Reshaping an antibody interface against a HEPN domain protein

The starting design was an antibody Fv, modelled with its three heavy-chain CDR loops against a mostly helical face of a HEPN domain-containing protein from Acidaminococcaceae.

Target sequence: MLPEQDVLSKRRMEQAKQCLVSADTLLKINDLRGAVNRAYYAVFHAMRSVLILEGKDFAKHSGVISYFRREYIKTGIFTVDISDTITELFNNRSSGDYDDYFDFTEEEVRDMIGEAEQFVSVIGAYHEKR

Starting design: VH: EVQLLESGGGLVQPGGSLRLSCAASGFSSDNYPMAWVRQAPGKGLEWVSRITPIILWTHYADSVKGRFTISRDNSKNTLYLQMNSLRAEDTAVYYCAGIGYYAYRDDSSSITEIIVHWGQGTLVTVSS VL: DIQMTQSPSSLSASVGDRVTITCRASQSVSNNLAWYQQKPGKAPKLLIYKASNLQTGVPSRFSGSGSGTEFSLTISGLQPDDFATYYCQQSYKLPWTFGQGTKVEIK

This is the structural model for those sequences.
């Protein structure tokens, strides 16, 4: 691991945490679609914080997700439940971007943000112990 | 080594207020939820409140909603419980609880929040 | 709220005995169940998490089993240090709830 990779990893974790705070703020003003978007990006930046330690970065979100699942979930470093969080948030963001809107209730969005916080916290604990 | 040290307990009259503190060391508090659990004299354990690590969402037992406020200062690694409108039934030892995450490497089990660390407790007595 | 019921409320046993404490949940808690030991005047101590996993530093004579609504804590070869009160706790759903406790006393 190069020193600049460690700096970038810490920066991406800070971005993940900032996205969570933004998601909560958007929820409070009833911007549910915006809150879901920020919850997804919190998870996304947390994954990138791990990948950069190996010097990996991908042009597409699917590349980040695929690599993280293969190298960190399939290998047993993280549980399948953390993979389910990735899938849920990615799909919910994508659904809001394309056509038939899933109308999310405030409660459903609150649950998504809570899952994203748990994800980011698990990654933070991983960095603390590695 | 994780350590949790509660303070702020004491004797107070019904309707009074107290603020409990819990100084934590040995971990970065913004990676873990924290909680308060209480035990009335000669009784069992009762969860009181929980706070999330980053966005600081709070949850309360029905028996304390509207009267108690959990908070944390991550820069001081300290958890707080503000207790207002105290009642005799709030008399208990109050424990600070540190929450750990358990995710198993080769197992499809869910992530579980577990009380891994307990402080030694601080006694709150509400009596005329 | 999920009610946790322990059985028995107390028991007397001798050093070397095998004892089993049961915990029943009013609805499924999956495997999100922990066991704690508490000695008089002391804070609780984690023994078992996720129904069957032994916490670091806990003697191997302690074991947990079960899932869903029925769980047990077994102490194989009871030692003098094991005379205490034991609590189960579910962390599946808020409010987190504890069993009423089981006091294990020397016979």
């Amino acid at each position: 691991m190069l020193p600049e990779q460690d700096v970038l990893s810490k920066r991406r974790m800070e971005q993940a945490k900032q996205c969570l705070v933004s998601a909560d703020t958007l929820l409070k003003i009833n911007d549910l679609r915006g809150a879901v978007n920020r919850a997804y990006y919190a998870v996304f930046h947390a994954m990138r914080s791990v990948l950069i330690l190996e010097g990996k970065d991908f042009a597409k979100h699917s590349g980040v997700i695929s690599y993280f699942r293969r190298e960190y979930i399939k290998t047993g470093i993280f549980t399948v439940d953390i993979s389910d969080t990735i899938t849920e948030l990615f799909n919910n963001r994508s659904s809001g971007d394309y056509d038939d809107y899933f109308d999310f209730t405030e409660e459903e969005v609150r649950d998504m943000i809570g899952e994203a916080e748990q994800f980011v916290s698990v990654i933070g604990a991983y960095h603390e112990k590695r | 080594e994780v350590q949790l040290l509660e303070s702020g307990g004491g004797l107070v009259q019904p309707g009074g207020s107290l603020r409990l503190s819990c100084a934590a060391s040995g971990f970065s508090s913004d990676n873990y939820p924290m909680a308060w659990v209480r035990q009335a004299p000669g009784k069992g354990l009762e969860w009181v409140s929980r706070i999330t690590p980053i966005i600081l969402w709070t949850h309360y037992a029905d028996s304390v909603k509207g009267r108690f406020t959990i908070s944390r200062d991550n820069s001081k690694n300290t958890l707080y419980l503000q207790m207002n409108s105290l009642r005799a039934e709030d008399t208990a030892v109050y424990y600070c609880a540190g929450i750990g995450y358990y995710a198993y490497r080769d197992d499809s089990s869910s992530i579980t929040e577990i009380i891994v660390h307990w402080g030694q407790g601080t006694l709150v007595t509400v009596s005329s | 709220d999920i009610q946790m019921t322990q059985s028995p409320s107390s028991l007397s046993a001798s050093v070397g005995d095998r004892v089993t404490i049961t915990c029943r949940a009013s609805q499924s808690v999956s495997n999100n169940l922990a066991w704690y030991q508490q000695k008089p005047g002391k804070a609780p101590k984690l023994l078992i998490y996720k129904a069957s996993n032994l916490q670091t530093g806990v003697p191997s004579r302690f074991s947990g089993s079960g899932s869903g609504t029925e769980f047990s804590l077994t102490i194989s070869g009871l030692q003098p240090d094991d005379f205490a009160t034991y609590y189960c706790q579910q962390s599946y759903k808020l409010p987190w709830t504890f069993g009423q406790g089981t006091k294990v006393e020397i016979k």

All structures and effects were computed, and none was measured by experiment. Numbering is sequential along each chain, not an antibody scheme.

In CDR-H1, heavy-chain S28 and Y32 hydrogen-bonded to target E128, and D30 formed a salt bridge with target K17. CDR-H2 surrounded target E117 with hydrogen bonds, while its I54 and I55 covered target L20 and its W57 reached target D24 and I113. In CDR-H3, heavy-chain Y101 and I111 rested on target V122.

Heavy-chain D30L+P53A+I55T was predicted to be damaging. The threonine added hydrogen bonds to target R110 and E117, but leucine could not keep the salt bridge to target K17, and heavy-chain W57 lost target D24 and I113. Those losses may have outweighed the gains.

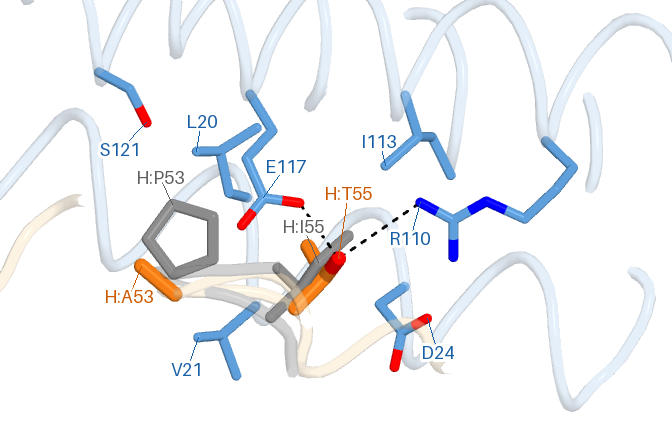
Heavy-chain I55T and P53A near target L20, R110 and E117, with old side chains gray, new ones orange and target residues blue. These views use one predicted model apiece and draw its polar contacts as dashes; the text counts only contacts that most of the models share.

Heavy-chain R105T was predicted to be tolerated, leaving the start as the running best. Threonine lay against target G76 as arginine had, suggesting that this contact needed neither length nor charge.

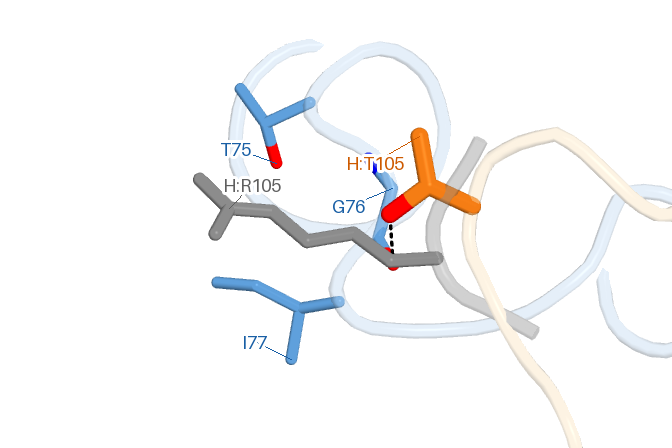
Heavy-chain R105T beside target T75, G76 and I77.

With heavy-chain S108R, predicted affinity increased, and this mutant became the running best. Serine had grazed target D81, and arginine only brushed target V80. The benefit may have been indirect: heavy-chain A103 gained a backbone-to-backbone hydrogen bond with target T79, while heavy-chain R105 eased off target G76.

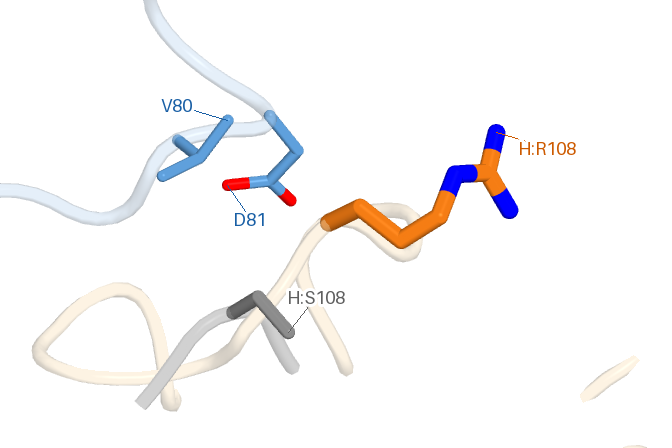
Heavy-chain S108R beside target V80 and D81.

Adding heavy-chain F27K+D30W+R105Q was predicted to destabilize the complex. Glutamine settled against target G76, but tryptophan gave up the salt bridge to target K17, a plausible cost. Hydrogen bonds to target E128 were also reshuffled, moving from the heavy-chain S28 backbone and Y32 to neighbouring S29 and N31.

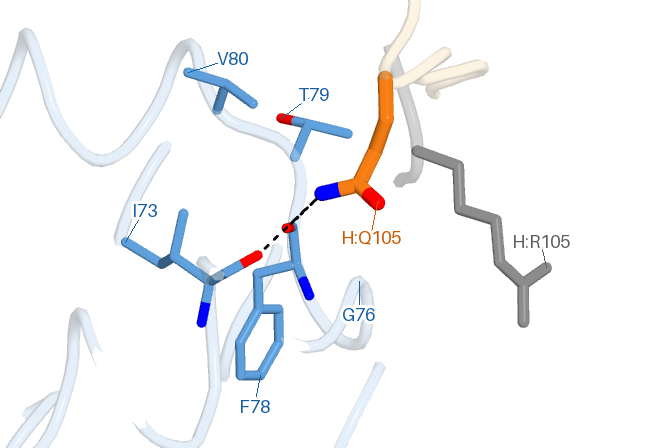
Heavy-chain R105Q near target I73, G76 and T79.

Heavy-chain T52K+I54N+R105V was far inferior by the score. No reliable pose emerged, so the new contacts were unknown. Previously, the threonine had hydrogen-bonded to target E117 and the isoleucine had nestled against target L20 and V120. A long lysine and a polar asparagine may have suited that site poorly.

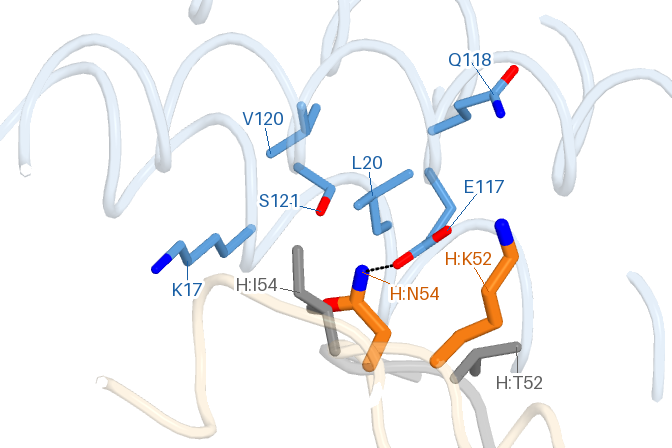
Heavy-chain I54N and T52K with target L20, E117 and V120.

Heavy-chain S28T+L56Q+Y104F left predicted affinity essentially unchanged and was not kept. Threonine, which shares serine's hydroxyl, preserved the hydrogen bonds to target E128. The other two positions only skimmed the target before and after.

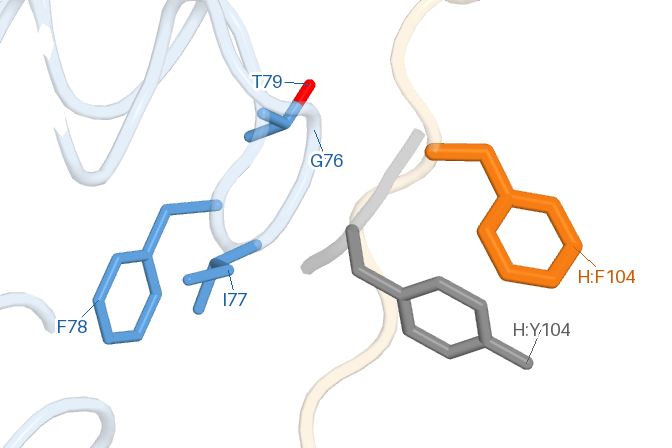
Heavy-chain Y104F beside target G76, I77, F78 and T79.

Heavy-chain D107F was predicted to be tolerated, without displacing the running best. Neither side chain made lasting contact with the target, which probably explains why trading a charge for an aromatic ring mattered little.

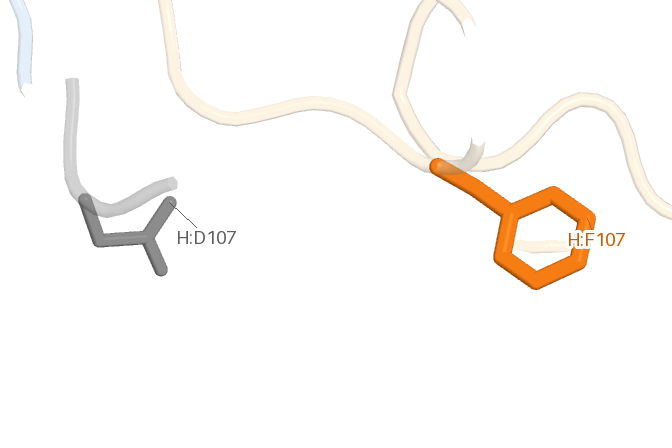
Heavy-chain D107F, with the old binder laid onto the new pose and no target residue near enough to draw.

Heavy-chain I55V+Y102L+I111Y was predicted to be advantageous and joined S108R in the running best. Valine kept isoleucine's contacts with target L20, D24 and E117, and position 102 remained disengaged. Tyrosine at 111 gave up target Q118 but retained target I82 and V122, and now leaned on target T79 and hydrogen-bonded to its backbone. Heavy-chain R108 also gained a backbone pairing with target V80. A ring with a polar tip seems suited to this junction of loop and helix, although no mutation was tested alone.

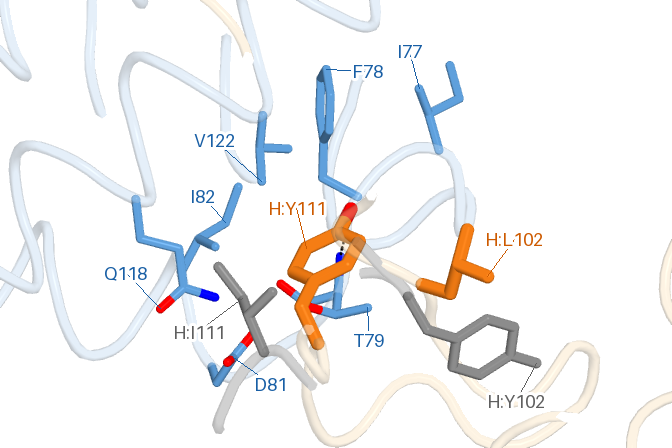
Heavy-chain I111Y and Y102L with target T79, I82 and V122.

The modelled interface deteriorated with heavy-chain D30V+Y101G+R108K. Valine lost the salt bridge to target K17, and glycine removed the ring that had covered target Q118, S121 and V122. Lysine, despite its like charge, kept none of arginine's contacts with target I73, G76 and V80. The pose also shifted, making blame hard to assign.

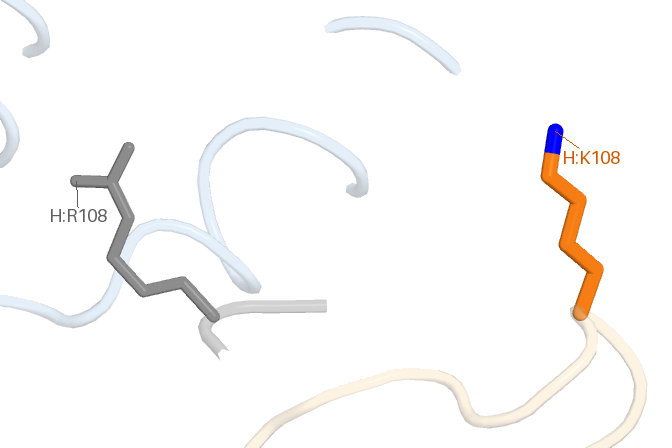
Heavy-chain R108K, with the old binder overlaid on the new pose and no target residue close enough to show.

Predicted affinity decreased sharply with heavy-chain I54Q+Y101F+Y111N. Glutamine lost target V120, phenylalanine lost target Q118, and asparagine moved toward target D81 and Q118, abandoning T79, I82 and V122. Replacing two largely nonpolar side chains with amides probably left the target's hydrophobic patches poorly covered.

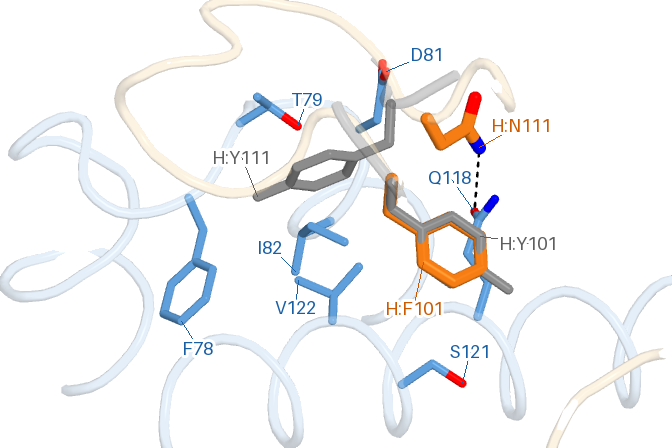
Heavy-chain Y111N and Y101F near target I82, Q118 and V122.

Heavy-chain S28N was about level by the score, so the running best stood. Asparagine lost the side-chain hydrogen bond to target E128 but kept the backbone one, suggesting that serine's hydroxyl was dispensable.

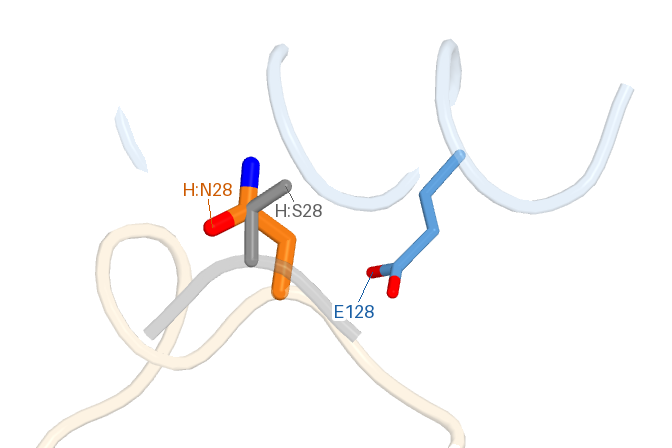
Heavy-chain S28N beside target E128.

Heavy-chain F27V+S28T+P53S was predicted to be severely damaging. Serine traded proline's packing against target E117 for a hydrogen bond to target S121, and CDR-H3 lost contacts with target V80 and I82. Positions 27 and 28 touched the target as before. The contacts hardly explain so large a drop; perhaps the phenylalanine or proline had supported its loop's shape.

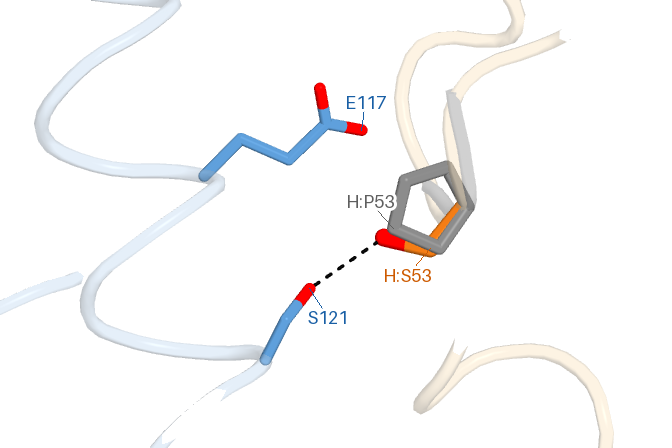
Heavy-chain P53S beside target E117 and S121.

On its own, heavy-chain Y101S was predicted to destabilize the complex. Serine kept a hydroxyl but lost tyrosine's contacts with target Q118, S121 and V122, and heavy-chain R108 lost its pairing with target V80. This points to a need for the large ring lying along the helix.

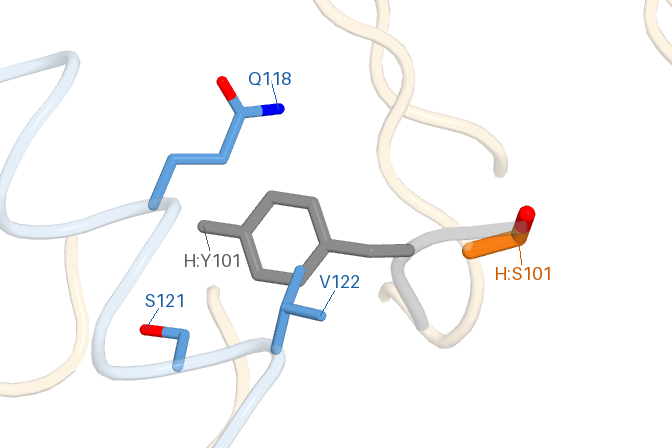
Heavy-chain Y101S with target Q118, S121 and V122.

With heavy-chain S28A+Y101R+S110D, the modelled interface deteriorated greatly. Alanine kept the backbone bond to target E128, but arginine failed to replace tyrosine's packing, and the pose moved. Aspartate lost serine's contact with target D81, possibly because the two negative charges repelled each other.

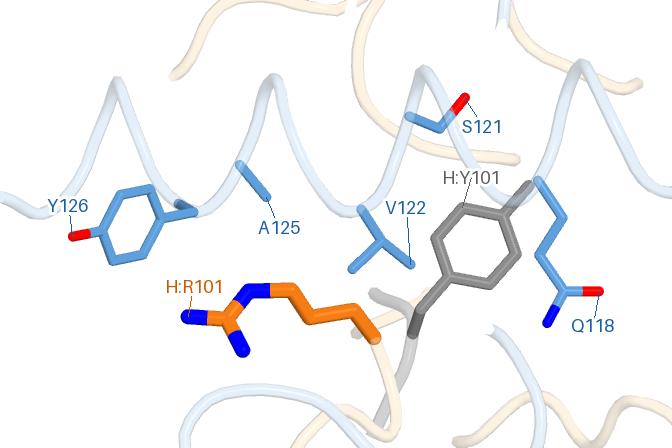
Heavy-chain Y101R with target Q118, V122 and A125.

Heavy-chain P53F+Y101H+Y111F came out far inferior by the score. Histidine held only target V122, and phenylalanine at 111, lacking a hydroxyl, lost the hydrogen bond to target T79. The new ring at 53 pressed on target E117 and S121, perhaps crowding heavy-chain I54, which stopped packing against that glutamate.

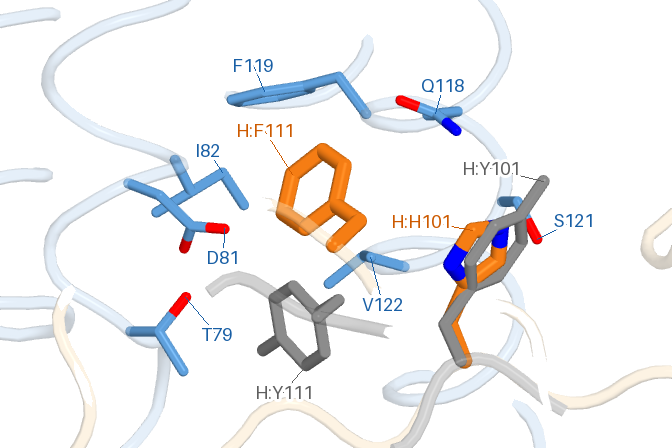
Heavy-chain Y111F and Y101H near target T79, I82 and V122.

For heavy-chain S28D+Y101R+S109T, predicted affinity decreased. Aspartate kept only the backbone bond to target E128, arginine reached target Q118 but not S121 or V122, and threonine lost serine's backbone pairing with target D81. The missing tyrosine ring may again have contributed.

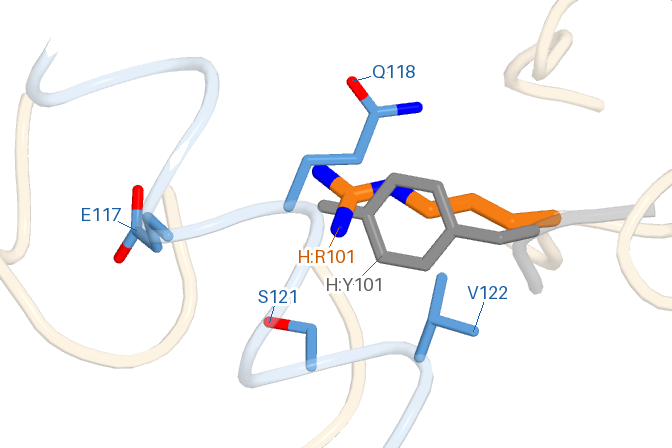
Heavy-chain Y101R with target Q118, S121 and V122.

The best design overall carried heavy-chain I55V+Y102L+S108R+I111Y. It was superior to the start by the score, with a confidently predicted interface and an unchanged light-chain sequence.

Final design: VH: EVQLLESGGGLVQPGGSLRLSCAASGFSSDNYPMAWVRQAPGKGLEWVSRITPIVLWTHYADSVKGRFTISRDNSKNTLYLQMNSLRAEDTAVYYCAGIGYLAYRDDRSSYTEIIVHWGQGTLVTVSS VL: DIQMTQSPSSLSASVGDRVTITCRASQSVSNNLAWYQQKPGKAPKLLIYKASNLQTGVPSRFSGSGSGTEFSLTISGLQPDDFATYYCQQSYKLPWTFGQGTKVEIK

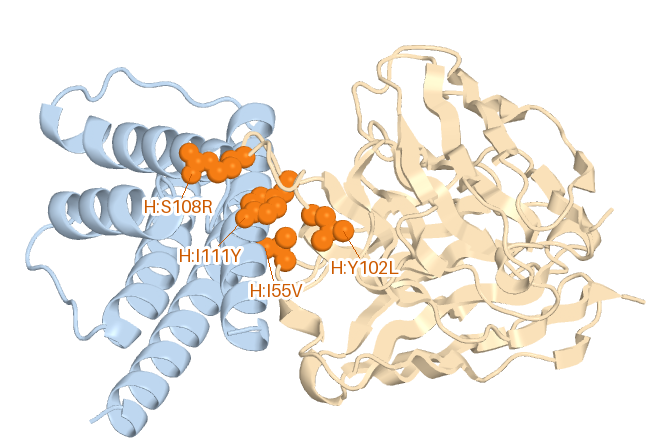
The final complex, with the target pale blue, the binder pale orange and side chains that differ from the start as orange spheres.

Against this target, the predictions favored a grip shared across the heavy-chain loops. In CDR-H1, that meant an acidic residue at 30 facing target K17 and a backbone hydrogen bond from 28 to target E128, with serine, threonine or asparagine all acceptable there. In CDR-H2, it meant T52 and the loop backbone bonding to target E117, proline at 53, branched hydrophobic residues at 54 and 55 over target L20, and W57 against target R110 and I113. In CDR-H3, it meant tyrosines at 101 and 111 around target V122, arginine at 108, and backbone pairing with target V80 and D81.

The clearest thing to avoid was shrinking heavy-chain Y101 to a small polar residue. With less certainty, since the mutations came in groups, the predictions also disfavored losing heavy-chain D30, P53 or Y111, making position 54 polar, or placing an acid at 110 beside target D81.